Student: The target is the sporulation regulator WhiA C-terminal domain-containing protein from Mycolicibacterium: MRRARETGQRTSAQAQQVLAELLASGRYPHWVAVLQHRVDHPTASLRELAQTMVPPMTKDAYAAQLRRALQTAQHHTREVTTS

The starting minibinder is: SEEEQAKKNAELRNKYVKELEENGLSAKAALYLAQIIVEGGAYANEKDPELRKDAKETLESALKYLEEQKKKAKDPEKVQEIIDILKENLAKFN

The two are predicted to dock like this:
């Protein structure tokens, strides 16, 4: 269970990197909301994050949307750093 | 123009935030829902199918949430107006 908390803290740091780009676009408030919630609660479990969202989400939906938002950041970061 | 559309979107967001708060939503929920309702059509134009899927699911969840809030609303006709706009945006995801 130590790994889950460490993953959450790492995921929160990644969320901060993506959040600024998505906020500037204004086009993905659903991912912004998911990312912001992760950032606001860096030690919370995925279940806690999903249940405290408004509207409430299932754990699976929250996790999937968070993963996809972060994958967009990883893809974008990798393209920039491979030059 | 992008400036005219942005101004129109901001005016609609402010209107919907006020109407949603008057009908029982918290300030945080009203701000978020107003934004996804006003911006909803743009999500259907995303080329990434996973982005479109997540946006559609979010709008569907917002619709379900607002239908429940309408049952408790002080002015359910105003909530229905907002629901109708959300449904129009969902239809764009064909």
């Amino acid at each position: 269970m130590r790994r889950a908390r460490e993953t959450g803290q790492r995921t929160s740091a990644q969320a901060q990197q993506v959040l600024a780009e998505l906020l500037a676009s204004g086009r993905y408030p659903h991912w912004v909301a998911v990312l912001q919630h992760r950032v606001d609660h860096p030690t919370a479990s995925l279940r806690e994050l999903a249940q405290t969202m408004v509207p409430p989400m299932t754990k699976d939906a929250y996790a999937a949307q968070l993963r996809r938002a972060l994958q967009t950041a990883q893809h974008h970061t990798r393209e920039v750093t491979t030059s | 123009s992008e400036e005219e559309q942005a101004k129109k979107n901001a005016e609609l967001r402010n209107k919907y935030v006020k109407e949603l708060e008057e009908n029982g939503l918290s300030a945080k929920a009203a701000l978020y829902l107003a934004q996804i309702i006003v911006e909803g059509g743009a999500y259907a134009n995303e080329k990434d199918p996973e982005l479109r899927k997540d946006a559609k699911e979010t709008l569907e969840s917002a619709l379900k949430y607002l239908e429940e809030q309408k049952k408790k609303a002080k002015d359910p006709e105003k909530v229905q107006e907002i629901i109708d706009i959300l449904k129009e945006n969902l239809a764009k995801f064909n």

Tutor: Every structure and outcome here comes from computation, not from an assay.

Student: Is L51M+A55S in the binder an upgrade?

Tutor: No, more of a predicted sidegrade. In helix 3, methionine lies against target Y28 and W31, as leucine does. Serine turns alanine's faint contact with target H30 into a hydrogen bond, but the pair brings no net gain. The starting design remains the baseline.

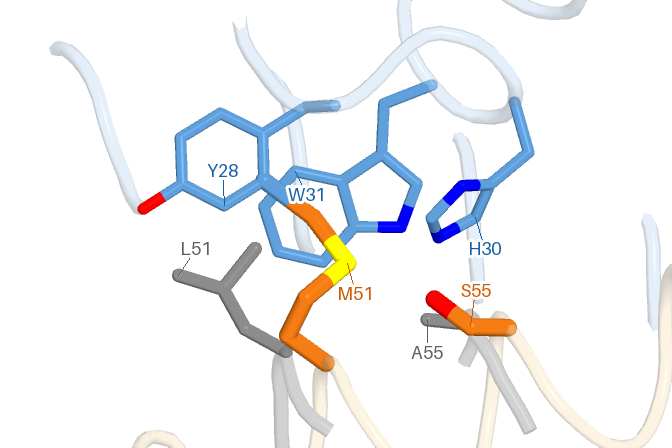
L51M+A55S near target Y28, H30 and W31, with old side chains gray, new ones orange and target residues blue. The close-ups each come from a single predicted structure, whose polar contacts are dashed; a bond that most other predictions lack is treated as absent in the text.

Student: Is L33Y beneficial, detrimental or neutral?

Tutor: Predicted detrimental. Leucine in helix 2 rests on target P55, while the tyrosine candidate has no reliable placement. The larger ring may not fit there.

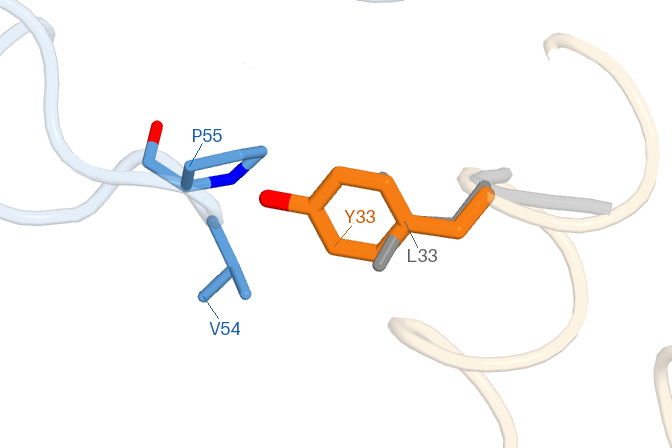
L33Y laid onto the earlier pose, beside target V54 and P55.

Student: How does D54T alter recognition?

Tutor: Predicted recognition worsens. The helix 3 aspartate hydrogen-bonds to target W31, contacts Q65 and forms a salt bridge with R68. With threonine, the binding mode becomes uncertain, plausibly because the negative charge is gone.

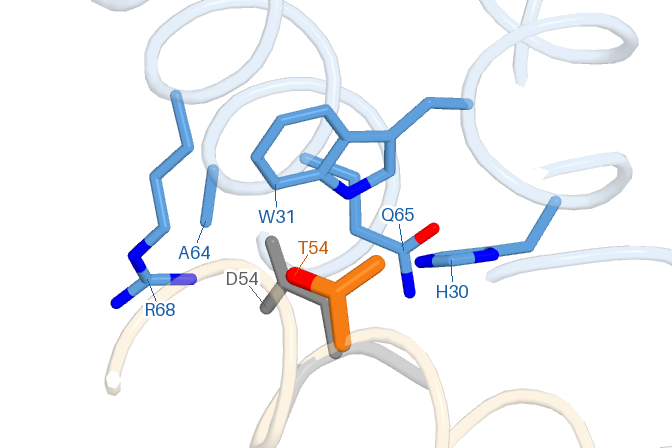
D54T laid onto the earlier pose, near target W31, Q65 and R68.

Student: Is S61N an upgrade?

Tutor: Yes, a predicted upgrade. Serine in helix 3 only grazes target P55, whereas the longer asparagine hydrogen-bonds to the backbone of P56. That may outweigh losing binder E50's salt bridge with target R68. This becomes the baseline.

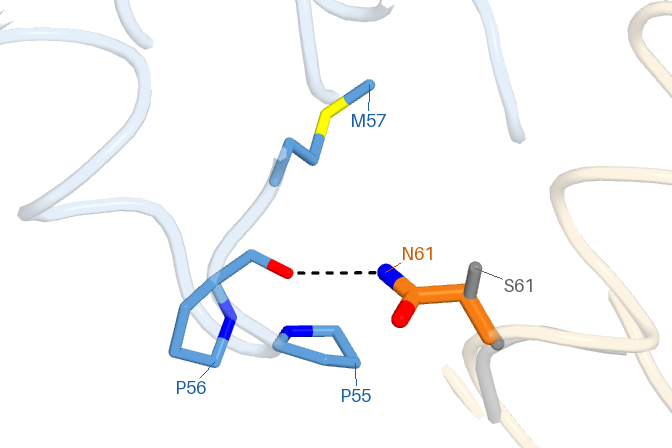
S61N beside target P55, P56 and M57.

Student: Which label fits L51T+Y65K?

Tutor: Strongly detrimental in the prediction, with no dependable pose. Leucine covers target Y28 and W31, and tyrosine in helix 3 covers target V54, P55 and P56. Polar replacements probably suit these nonpolar patches poorly, though the effects can't be separated.

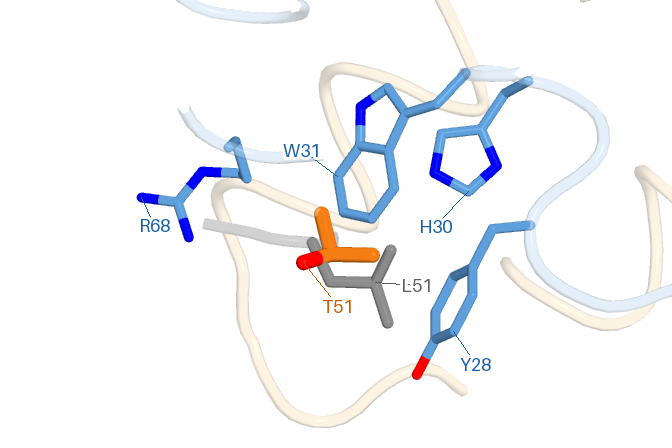
L51T near target Y28, H30 and W31.

Student: What does L51V do to recognition?

Tutor: Predicted recognition improves, so valine joins the baseline. It keeps leucine's contacts with target Y28 and W31, while binder K28 loses its salt bridge to target D40. A compact hydrophobe may fit better, but the contacts don't explain the gain.

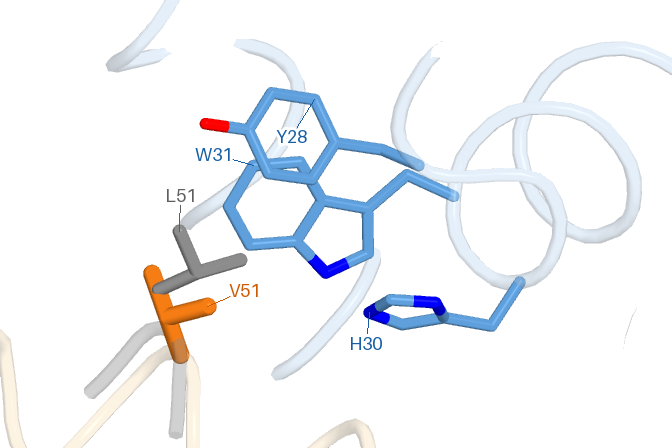
L51V beside target Y28, H30 and W31.

Student: Is E50K+D54N an upgrade?

Tutor: No, a large predicted downgrade, without a trustworthy pose. Both original acids, in helix 3, touch target R68, and D54 also bonds to target W31. Making one positive and the other neutral probably spoils the match to that arginine.

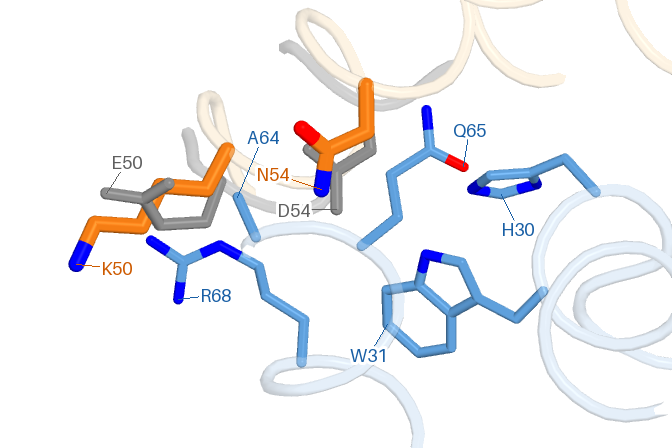
E50K+D54N near target W31, Q65 and R68.

Student: How would you label Y43H+E57I?

Tutor: Predicted detrimental. Tyrosine in helix 2 lies against target Y28 and P29 and hydrogen-bonds to the Y28 backbone. Histidine bonds to the target's R27 backbone instead and loses that packing. In helix 3, isoleucine cannot make glutamate's hydrogen bond to target Q65. Either loss could matter.

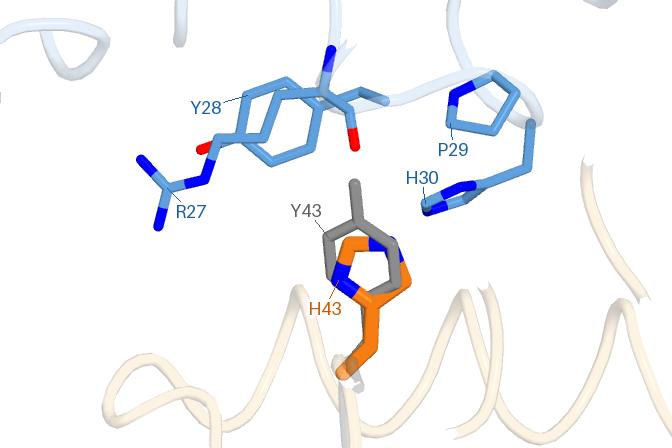
Y43H beside target R27, Y28 and P29.

Student: How does A29Q affect recognition?

Tutor: Predicted recognition improves greatly, making this the baseline. Both side chains touch target V54 from helix 2, but the neighbours shift. Binder L25 gains contact with target V54, K28 with target Q36, and Y32 with target V32. Binder Y32 leaves target H30 and P55, and L33 also leaves P55. The benefit may come from this reseating.

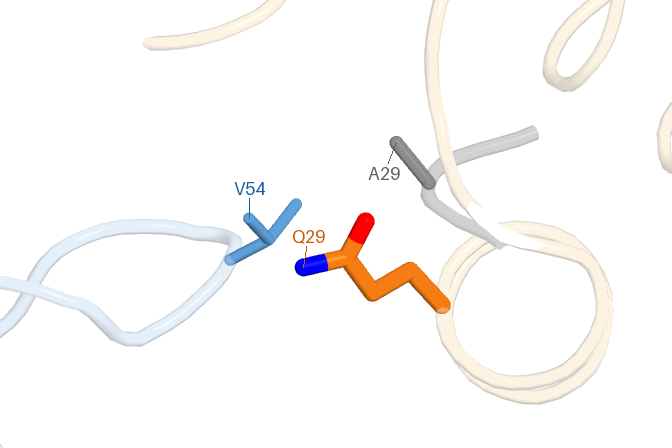
A29Q beside target V54.

Student: Is Q35Y+E50V an upgrade?

Tutor: No, a predicted downgrade. In helix 2, tyrosine settles on target P29, which glutamine only brushes. Valine keeps glutamate's contact with target R68, without the charge. These contacts leave the decline unexplained.

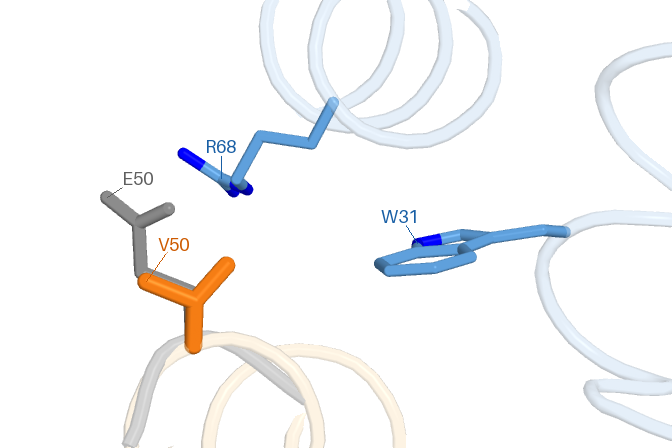
E50V near target W31 and R68.

Student: Which label fits Q35R+E50G?

Tutor: Predicted beneficial, and both swaps enter the baseline. Arginine improves on glutamine's faint contact, lying along target P29 and hydrogen-bonding to the G26 backbone. Glycine gives up glutamate's packing on target R68, and binder Q29 eases off target V54. The new bond is a plausible cause, but neither swap is tested alone.

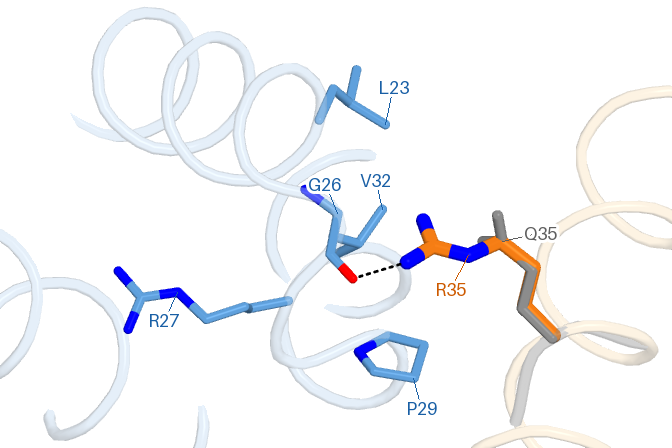
Q35R near target G26, R27 and P29.

Student: How does K28H+I36W change recognition?

Tutor: Predicted recognition worsens sharply, with no credible placement. In this baseline, lysine contacts target Q36 and again pairs with D40, while isoleucine sits on target P29 and H30. Both belong to helix 2. Histidine may lose the charge pairing, and tryptophan may crowd its site.

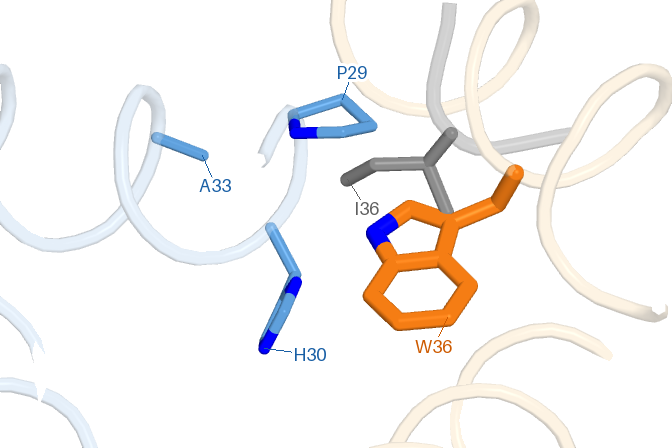
I36W beside target P29, H30 and A33.

Student: Is E39R an upgrade?

Tutor: No, a large predicted downgrade. Glutamate in helix 2 skims target G26 and P29. Arginine packs against P29, but binder R35 loses both that contact and its G26 bond, suggesting the arginines compete. Binder Y65 also loses target P56, although Q29 regains target V54.

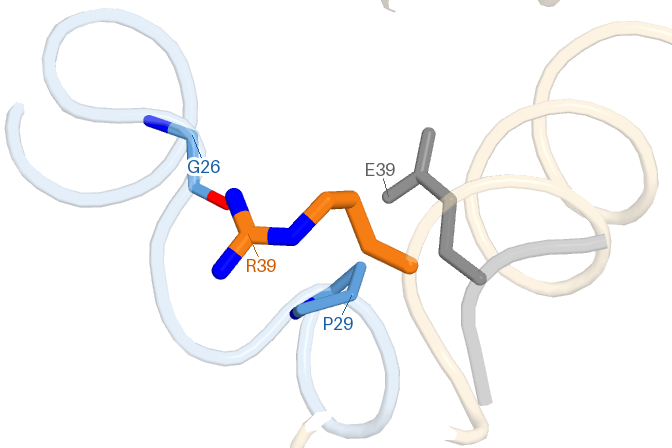
E39R beside target G26 and P29.

Student: Is Q29Y beneficial, detrimental or neutral?

Tutor: Predicted strongly detrimental. Glutamine now only grazes target V54, whereas tyrosine hydrogen-bonds to target H37. However, binder T58 loses its hydrogen bond to target Q65, and binder Y65 loses target P56. The bulky ring may shift how helix 3 sits.

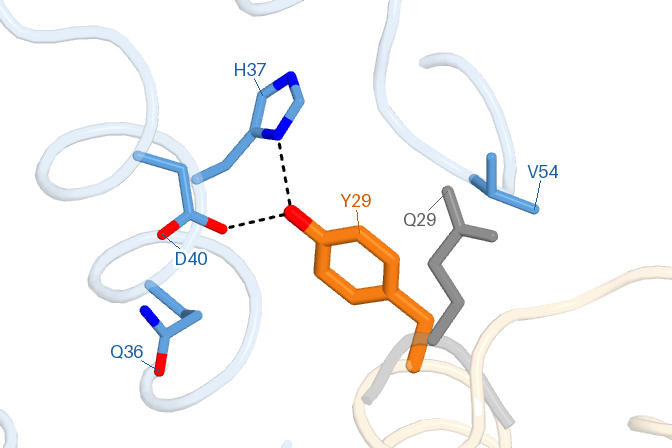
Q29Y near target H37, D40 and V54.

Student: What does Q29Y+A55T do to recognition?

Tutor: Again, predicted recognition falls far below the baseline. Tyrosine makes the same H37 bond, with the same losses. Threonine packs against and hydrogen-bonds to target H30, which alanine hardly reaches, but that doesn't rescue the candidate.

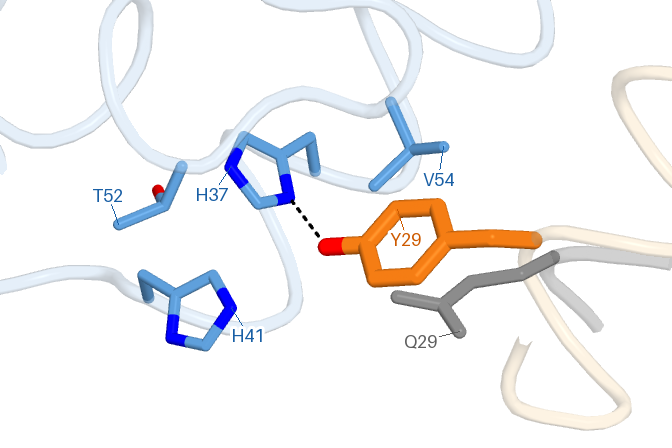
Q29Y near target H37, H41 and V54.

Student: Is L25Y an upgrade?

Tutor: No, a predicted downgrade. Either side chain contacts target V54 from a binder loop. With tyrosine, binder L33 regains target P55, but T58 loses its bond to target Q65. Extra bulk may disturb the fit further away.

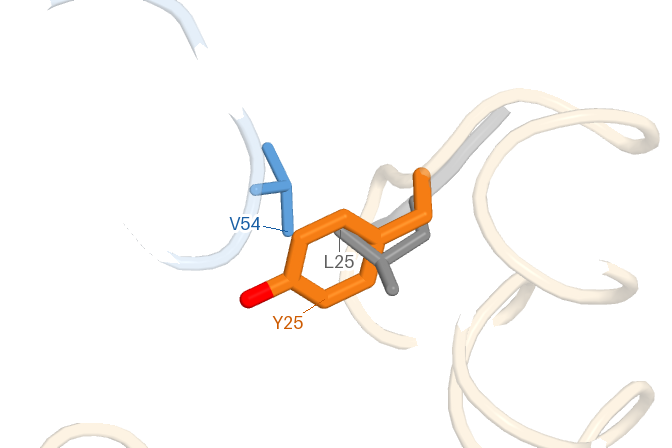
L25Y beside target V54.

Student: How would you label Q29L+D54N?

Tutor: Predicted strongly detrimental, with the pose unresolved. Leucine replaces a glutamine that scarcely meets target V54. Asparagine removes the charge from the aspartate engaging target W31, Q65 and R68. Other D54 swaps also fare poorly, which makes it the likelier cause, though leucine may contribute.

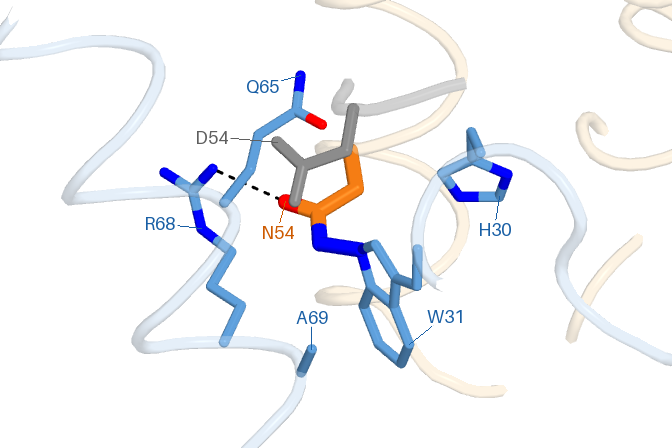
D54N near target W31, Q65 and R68.

Student: Which design comes out best?

Tutor: The one carrying A29Q+Q35R+E50G+L51V+S61N, predicted to bind far better than the start, with a confidently modelled interface: SEEEQAKKNAELRNKYVKELEENGLSAKQALYLARIIVEGGAYANEKDPGVRKDAKETLENALKYLEEQKKKAKDPEKVQEIIDILKENLAKFN

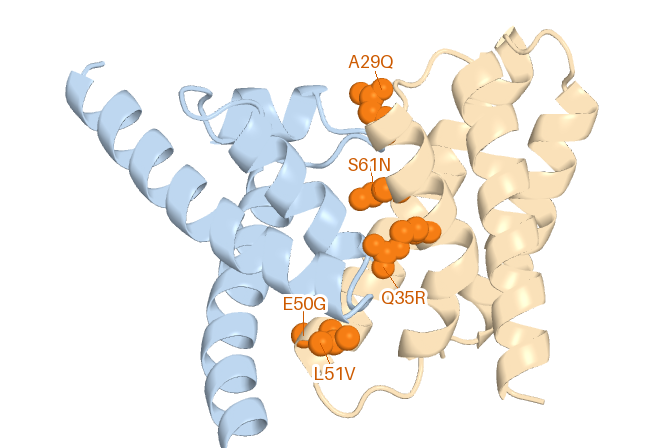
The whole final complex, with the target pale blue, the binder pale orange and side chains that differ from the start as orange spheres.

Student: What does this target want from a binder?

Tutor: The predictions favor an aspartate at binder position 54, facing target W31 and R68, with binder E57 and T58 hydrogen-bonding to target Q65. Target Y28, P29, H30 and W31 take nonpolar packing from binder I36, Y43 and a compact V51, while binder R35 reaches the target's G26 backbone.

Along target V54, P55 and P56, they favor binder L25, Y65 and N61, which ends up resting on P55, with glutamine nearby at 29. Binder K28 supplies a positive charge for target D40, and binder Y32 packs and hydrogen-bonds at target Q36.

They disfavor removing the charge at binder 54, adding arginine at 39 beside R35, and placing tyrosine at 25, 29 or 33. Evidence against tryptophan at 36 or polar replacements at 51 and 65 is weaker, coming only from paired swaps. A new contact is a poor bargain when established ones are lost with it.